Side-chain swaps in a minibinder against a Penaeus centrosomal protein

The starting design is an 83-residue minibinder whose first two helices lie against a helical stretch of the target, while a loop and a third helix reach a neighboring surface. The target is centrosomal protein of 170 kDa-like from Penaeus, possibly a single domain of it. All structures here are computed, and the effects on binding are estimates that no experiment has checked.

Target: MDDTQALECTQALPADWDEDDDNNSGEKRIVAWLEIEGVRHEIFEGETKIGRDQATCGIVLQNKVLSKEHALFDIEGETHTLADLGSMNKTRIGKMVLKPKVRYALHGEEQIRFGDIRAKYIINEKWLFHYVDYGLLC

Starting design: SPLSAKELRRRIIRLAREARRSGMSREEIRKIAERAAEAIREGREILRKQGSPRPLDESASEPEIRMRREPIRILEEAIRANQ

Co-folded model of the target and the binder:
């Protein structure tokens, strides 16, 4: 009589497990893109400023319409936000002008304007498959 | 109460393991994940069409809460259907 039992995966997640820990690979995961004039700028977990100032901004455009520090993308986990940093020419999501220093939720595919510079926000959907595949490793 | 990002990740991992142990193939589970990704994209389109971006300090809308939980719901339903 053949009574074969498959081994069950017994691995438990550590209590303090964090997939976004930079020590894991030395390479940061792209969580979104900001598309401007056909060019995709990479967005990572945490803060990314856009503006003219090369020293403080992760996305730098030499355009007079942009303030030195124009706007801030802030991504924590699956929450994506955009804040205007008190820019001269304002930041818009669709038709709405953002209040300065207020973080607004992003859900992907938004049309954003920094002054009159058009951008599109694209969320990287691979996070779901990443965690599904991690569960399948056992 | 709303799920933190860490709790969401943990539940997705555990549900994928549960689906595998219930006899679903890796390919079947990935196809279900594809359906969940499509549902998230549809939910995001609904939120975009609402027309006014939400300040983060305001309460999330019902569609926003539903969209965040959708991968969990779809994986759970698939496991139940396979039993």
């Amino acid at each position: 009589m053949d009574d074969t039992q498959a081994l069950e995966c017994t691995q438990a997640l550590p209590a303090d497990w964090d997939e976004d820990d930079d020590n894991n690979s030395g390479e940061k995961r792209i969580v979104a893109w900001l598309e401007i004039e056909g060019v995709r700028h990479e967005i990572f977990e945490g803060e990314t400023k856009i503006g003219r100032d090369q020293a403080t901004c992760g996305i730098v455009l030499q355009n007079k319409v942009l303030s030195k520090e124009h706007a801030l993308f802030d991504i924590e986990g699956e929450t994506h936000t955009l804040a205007d940093l008190g820019s001269m020419n304002k930041t818009r999501i669709g038709k709405m002008v953002l209040k300065p220093k207020v973080r607004y939720a992003l859900h992907g595919e938004e049309q954003i304007r920094f002054g009159d510079i058009r951008a599109k926000y694209i969320i990287n959907e691979k996070w779901l498959f990443h965690y599904v595949d991690y569960g399948l490793l056992c | 109460s709303p799920l933190s990002a860490k709790e969401l990740r943990r539940r997705i991992i555990r549900l994928a393991r549960e689906a595998r142990r219930s006899g679903m193939s890796r390919e079947e589970i990935r196809k279900i994940a594809e359906r969940a990704a499509e549902a998230i994209r549809e939910g995001r389109e609904i939120l975009r069409k609402q027309g006014s971006p939400r300040p983060l300090d305001e309460s999330a809308s019902e569609p926003e809460i539903r969209m965040r939980r959708e991968p969990i719901r779809i994986l759970e339903e698939a496991i139940r259907a396979n039993q």

In helix 1, the binder's L8, I12 and I13 rest on a largely aromatic patch made of target W17, W127, L128, Y131 and Y134. Helix 2 covers target F129, V132 and L136, with binder R30 and R44 forming salt bridges to target D133 and E125. The binder's loop at P53 to L56 runs alongside target R103 to A105, joined by backbone hydrogen bonds. Each step is compared with the working design, the best so far.

Step 1 combines R9Q, I12V and L56R, and is predicted to impair binding. Q9 keeps the hydrogen bond to target Y131 but leaves target W17, and the shorter V12 no longer reaches target W127. R56 gains a salt bridge to target E76 while bringing its positive charge close to target R103. Thinner aromatic packing and charge repulsion are both plausible costs.

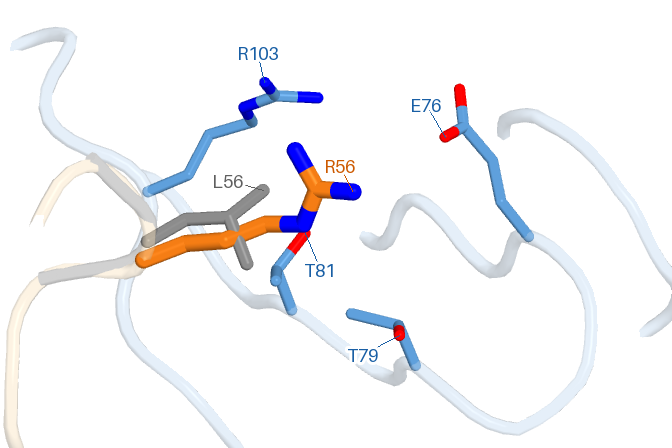
L56R beside target E76, T79, T81 and R103, with the old side chain gray, the new one orange and target residues blue. In every panel, a dashed line is a polar contact in that particular model; only those that persist from model to model count as bonds in the text.

Step 2 tries I13V, which leaves predicted binding about the same. Valine touches the same target residues as isoleucine: L13, W17, Y131 and Y134. A slightly smaller branched hydrocarbon seems sufficient here, but the working design keeps I13.

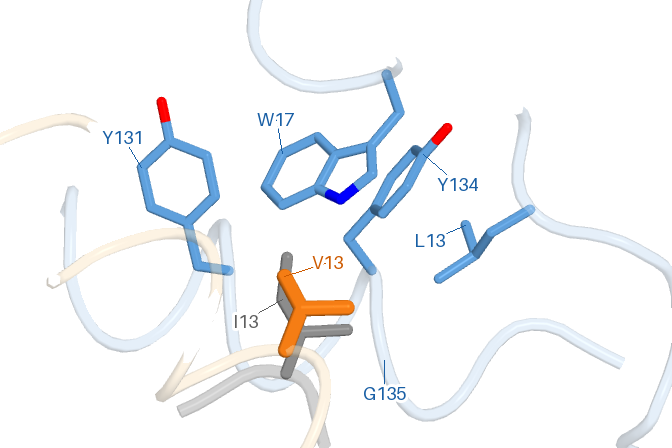
I13V among target L13, W17, Y131 and Y134.

In step 3, P53V comes out behind in the prediction. Both side chains lie against target I93, M96 and Y104, and binder P55 even gains a contact with target V102. The contacts do not explain the setback.

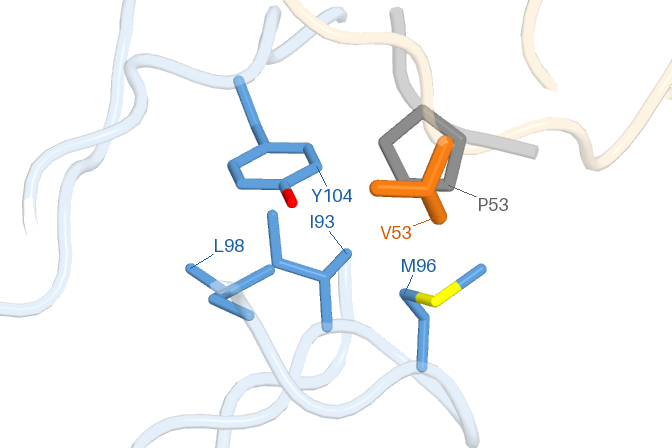
P53V with target I93, M96, L98 and Y104.

Step 4, R30Y, makes no clear difference to the prediction. The salt bridge to target D133 becomes a hydrogen bond, and the tyrosine lies against target V132, D133 and L136. Added packing may balance the lost charge pair, though binder I12 and P71 also lose contacts. The swap is not kept.

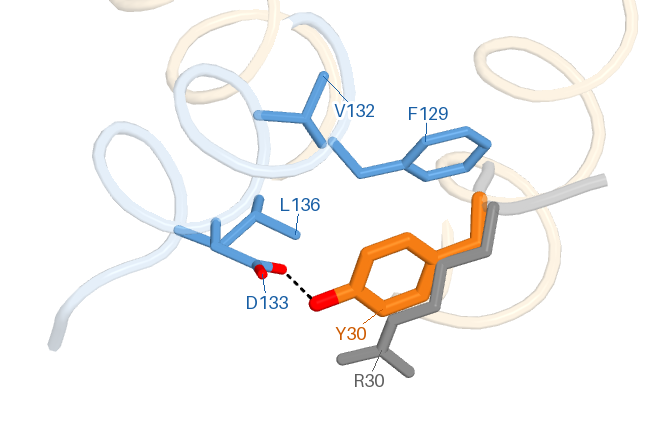
R30Y near target F129, V132, D133 and L136.

Step 5 brings R30M, E34K and R54F, and comes out level in the prediction. M30 rests on target F129 and D133, while binder R26 takes over the salt bridge to D133. K34 touches target F129 just as glutamate did. F54 only grazes the target and loses the backbone hydrogen bond to target A105, so that bond appears dispensable in this combination. None of these swaps is retained.

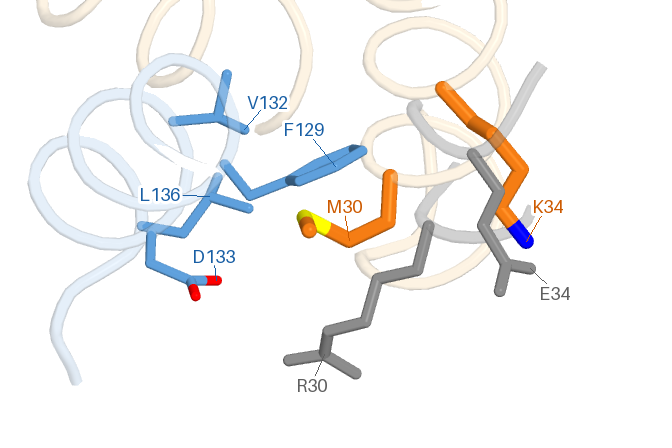
R30M and E34K beside target F129, V132, D133 and L136.

Step 6 pairs I13T with R44I and is predicted to impair binding severely. Of isoleucine's partners, T13 keeps only target W17. I44 gives up the hydrogen bond to the backbone of target H107 and the salt bridge to target E125, and the binder shifts its pose. Threonine is about the size of the tolerated valine, so its hydroxyl may suit the aromatic patch poorly, but either swap could be responsible.

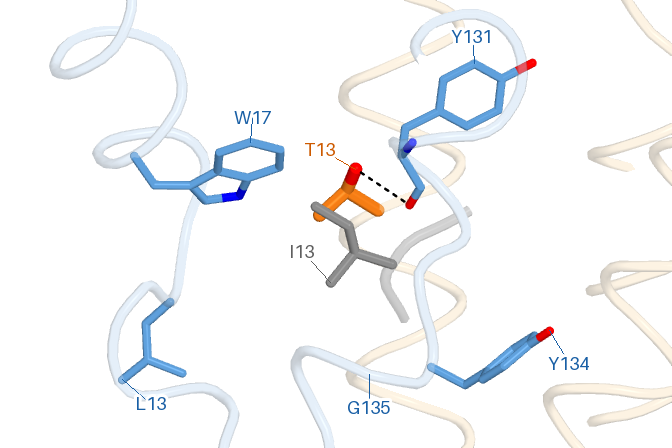
I13T with target L13, W17, Y131 and Y134.

With R17K, E34K and R54G, step 7 falls behind in the prediction. K17 stays against target G135 but lacks arginine's hydrogen bond to the backbone of target Q11. K34 still touches target F129. G54 loses the bond to target A105, and neighboring binder P53 slips off target Y104. Both losses also occur in step 5 without a net penalty, so glycine's flexibility or the change at binder position 17 may matter more.

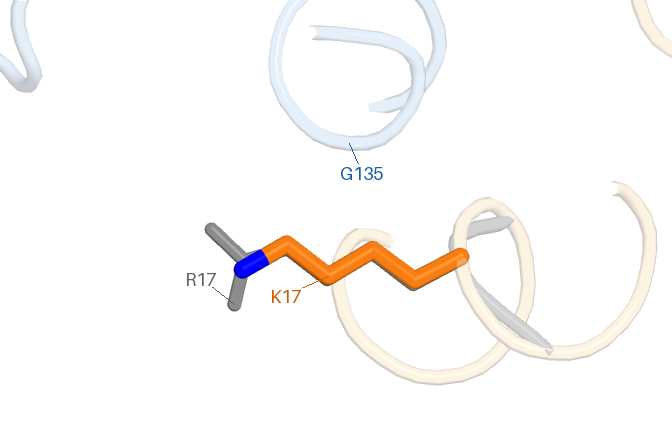
R17K beside target G135, with the old binder laid onto the new pose.

Step 8, R54P with P71V, comes out far behind in the prediction. No reliable pose emerges, so there are no new contacts to read. Previously, R54 bonded to target A105 through its backbone and P71 touched target L128. Proline has no backbone NH and restricts the chain's shape, which could disrupt the loop, while replacing P71 could alter helix 3.

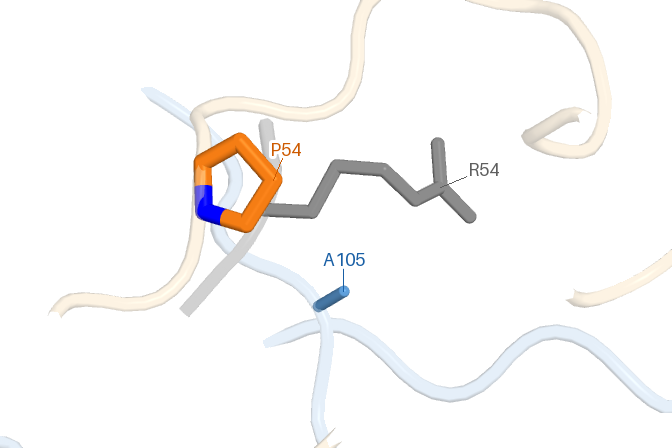
R54P next to target A105.

Step 9 combines R9P, R30Y and P53V, and is predicted to improve binding. P9 stays on target Y131, giving up a hydrogen bond and the contact with target W17 but removing a positive charge from near target R29. Y30 hydrogen-bonds to target D133 and packs against target F129 and L136, while V53 keeps proline's partners.

Alone, R30Y was neutral and P53V unfavorable, which points to R9P or to the swaps acting together. Charge relief cannot be assumed to suffice, since R9Q also removed that charge in step 1. All three swaps enter the working design.

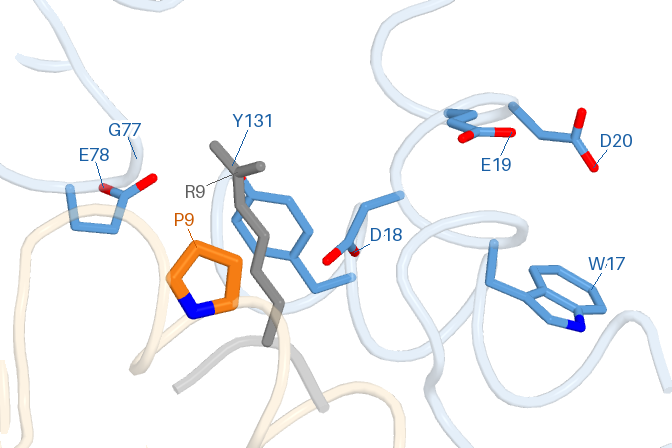
R9P with target W17, D18, G77, E78 and Y131.

In step 10, L47F is predicted to impair binding. Phenylalanine touches target H107 as leucine did, but binder R44 loses its hydrogen bond to that residue's backbone and binder E64 loses its hold on the histidine altogether. The larger ring may crowd a spot that several binder side chains share.

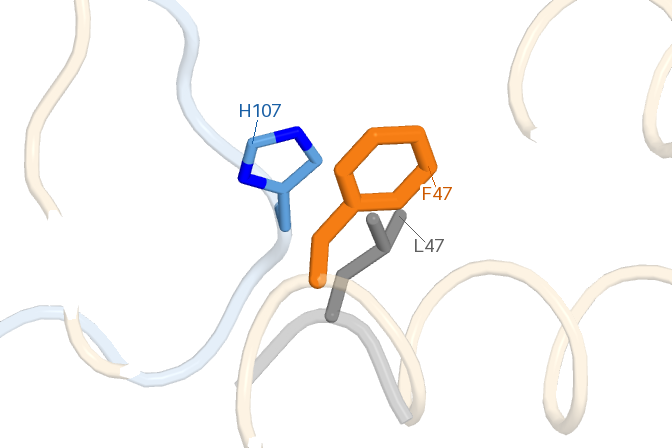
L47F beside target H107.

Step 11 makes R21T and I40F, and comes out ahead in the prediction. Neither residue at binder position 21 has a lasting contact with the target. F40 meets target W127, as isoleucine does in the working design, but offers the tryptophan a broad aromatic surface. Binder A36 and P71 also settle against target L128. F40 is the likelier contributor, though it is not tested alone. Both swaps are carried forward.

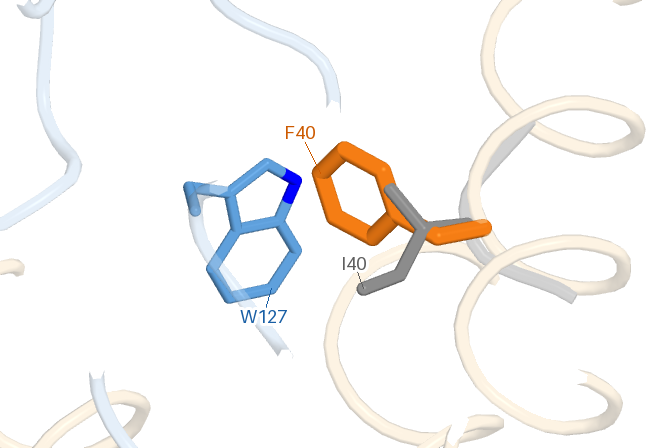
I40F against target W127.

For step 12, the swaps are R17Q, R44I and L47R, and the design falls far behind in the prediction. Q17 retains the contact with target G135. I44 and R47 both touch target H107, but the hydrogen bond to its backbone and the salt bridge to target E125 are gone. Binder A36 and P71 also leave target L128. R44I is shared with the large drop in step 6, suggesting that this position needs a polar side chain.

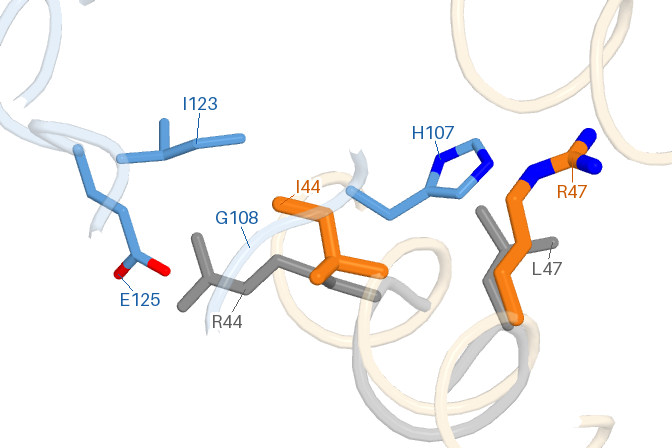
R44I and L47R near target H107, G108, I123 and E125.

Step 13 introduces I13L along with the reversal F40I, and is predicted to impair binding. The leucine leaves target Y131 and touches target L13 and G135, while keeping target Y134. I40 still reaches target W127, now without an aromatic ring, and adds target E78. The result fits a preference for phenylalanine at binder position 40, although leucine's different branching may also contribute.

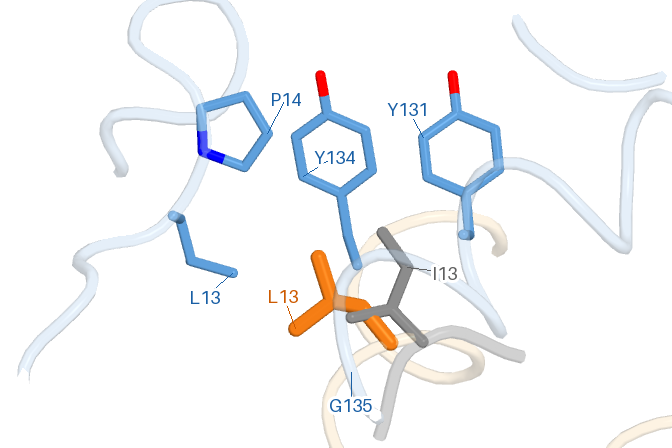
I13L among target L13, P14, Y131, Y134 and G135.

V53I, in step 14, has little effect on predicted binding. Isoleucine meets the same target I93, M96 and Y104, so its extra carbon finds no new partner. Elsewhere, binder R44 loses its salt bridge to target E125 and gains a hydrogen bond to the backbone of target E78. The working design keeps V53.

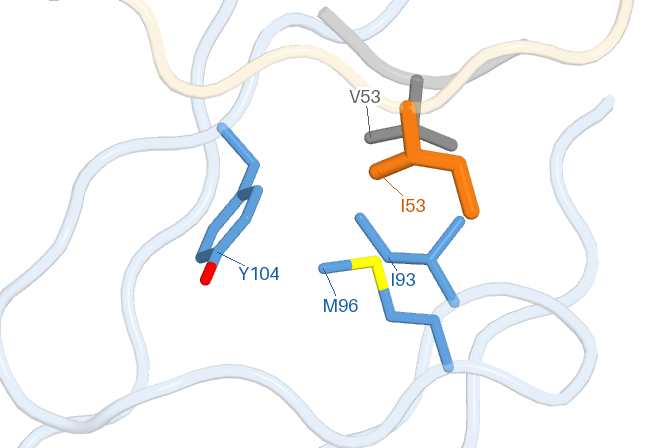
V53I against target I93, M96 and Y104.

Step 15 tests R17K alone, and the prediction is essentially unchanged. In this working design arginine simply rests against target G135, and lysine does the same with the same charge. A few contacts lapse elsewhere, including that of binder I12 with target L128, without a clear cost. R17 stays.

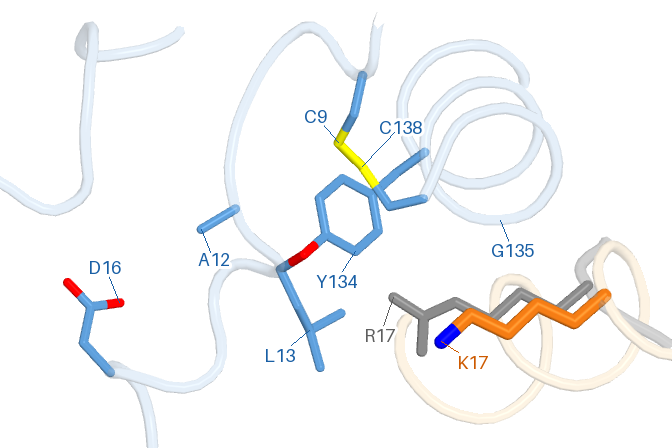
R17K near target A12, L13, Y134 and G135.

Step 16 makes the single swap R44Q, which is predicted to improve binding. Glutamine keeps the hydrogen bond to the backbone of target H107, but drops arginine's packing on that residue and its salt bridge to target E125. In helix 1, binder K6 gains a salt bridge to target D18. The E125 pairing thus appears unnecessary, and a shorter, neutral hydrogen-bond donor may let the binder seat better. Isoleucine cannot act as such a donor, which fits the R44I results. Q44 joins the working design.

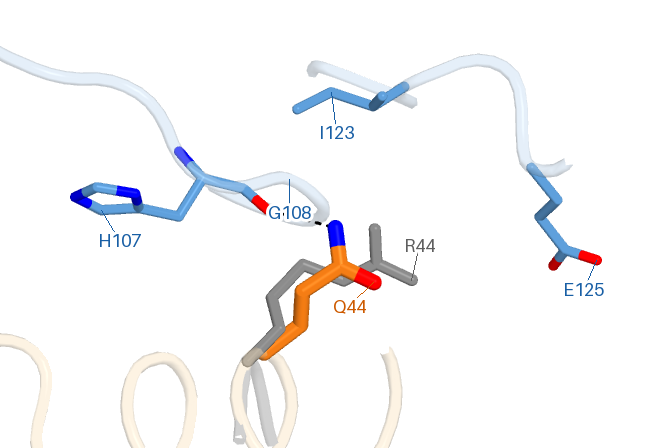
R44Q with target H107, G108, I123 and E125.

Step 17 combines K6F, A37P and L56R, and is predicted to impair binding sharply. K6 had touched target W17, D18 and E76, with a salt bridge to D18, whereas F6 finds no steady partner. P37 packs on target F129, which alanine only brushed, but a proline inside helix 2 is likely to strain it. R56 keeps its backbone bond to target R103 while again placing like charges together. Any of these could contribute.

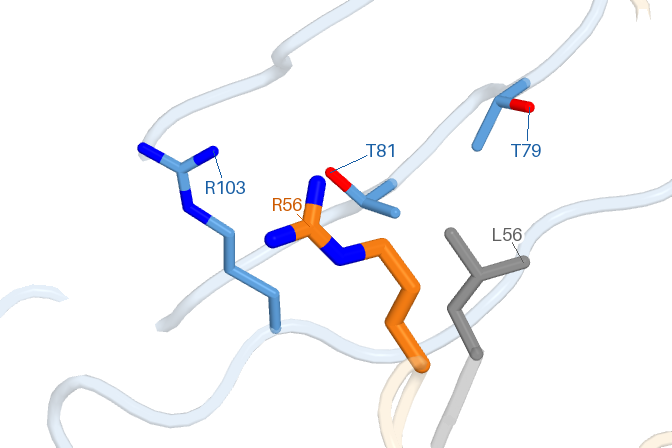
L56R beside target T79, T81 and R103.

The best design overall is the one from step 16, carrying R9P, R21T, R30Y, I40F, R44Q and P53V. It comes out far ahead of the start in the prediction, and its interface is modeled with confidence.

Final design: SPLSAKELPRRIIRLAREARTSGMSREEIYKIAERAAEAFREGQEILRKQGSVRPLDESASEPEIRMRREPIRILEEAIRANQ

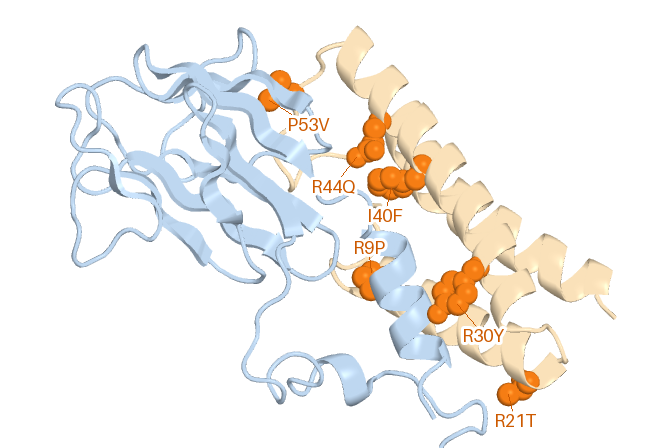
The final complex, with the target pale blue, the binder pale orange and the side chains that differ from the start as orange spheres.

The predictions favor a binder that covers target W17, W127, L128, Y131 and Y134 with nonpolar side chains. Binder L8, P9, I12 and I13 do much of this work, with valine tolerated at 13 and an aromatic F40 apparently helping at target W127. Toward the edges, binder K6 and R10 pair with target D18, and Y30 combines packing on target F129 with a hydrogen bond to target D133.

Around target H107, they favor a neutral donor, glutamine, at binder position 44 and leucine at 47, leaving room for binder E64. In the loop, valine or isoleucine at 53 suits the patch of target I93, M96 and Y104 in the later designs, although valine was unfavorable alone. Binder R54 and L56 supply backbone bonds to target A105 and R103.

The clearest swap to avoid is phenylalanine at binder position 47. With less certainty, since they were tried only in combinations, the predictions also argue against isoleucine at 44, threonine or leucine at 13, arginine at 56 beside target R103, phenylalanine at 6, proline at 37, and glycine or proline at 54.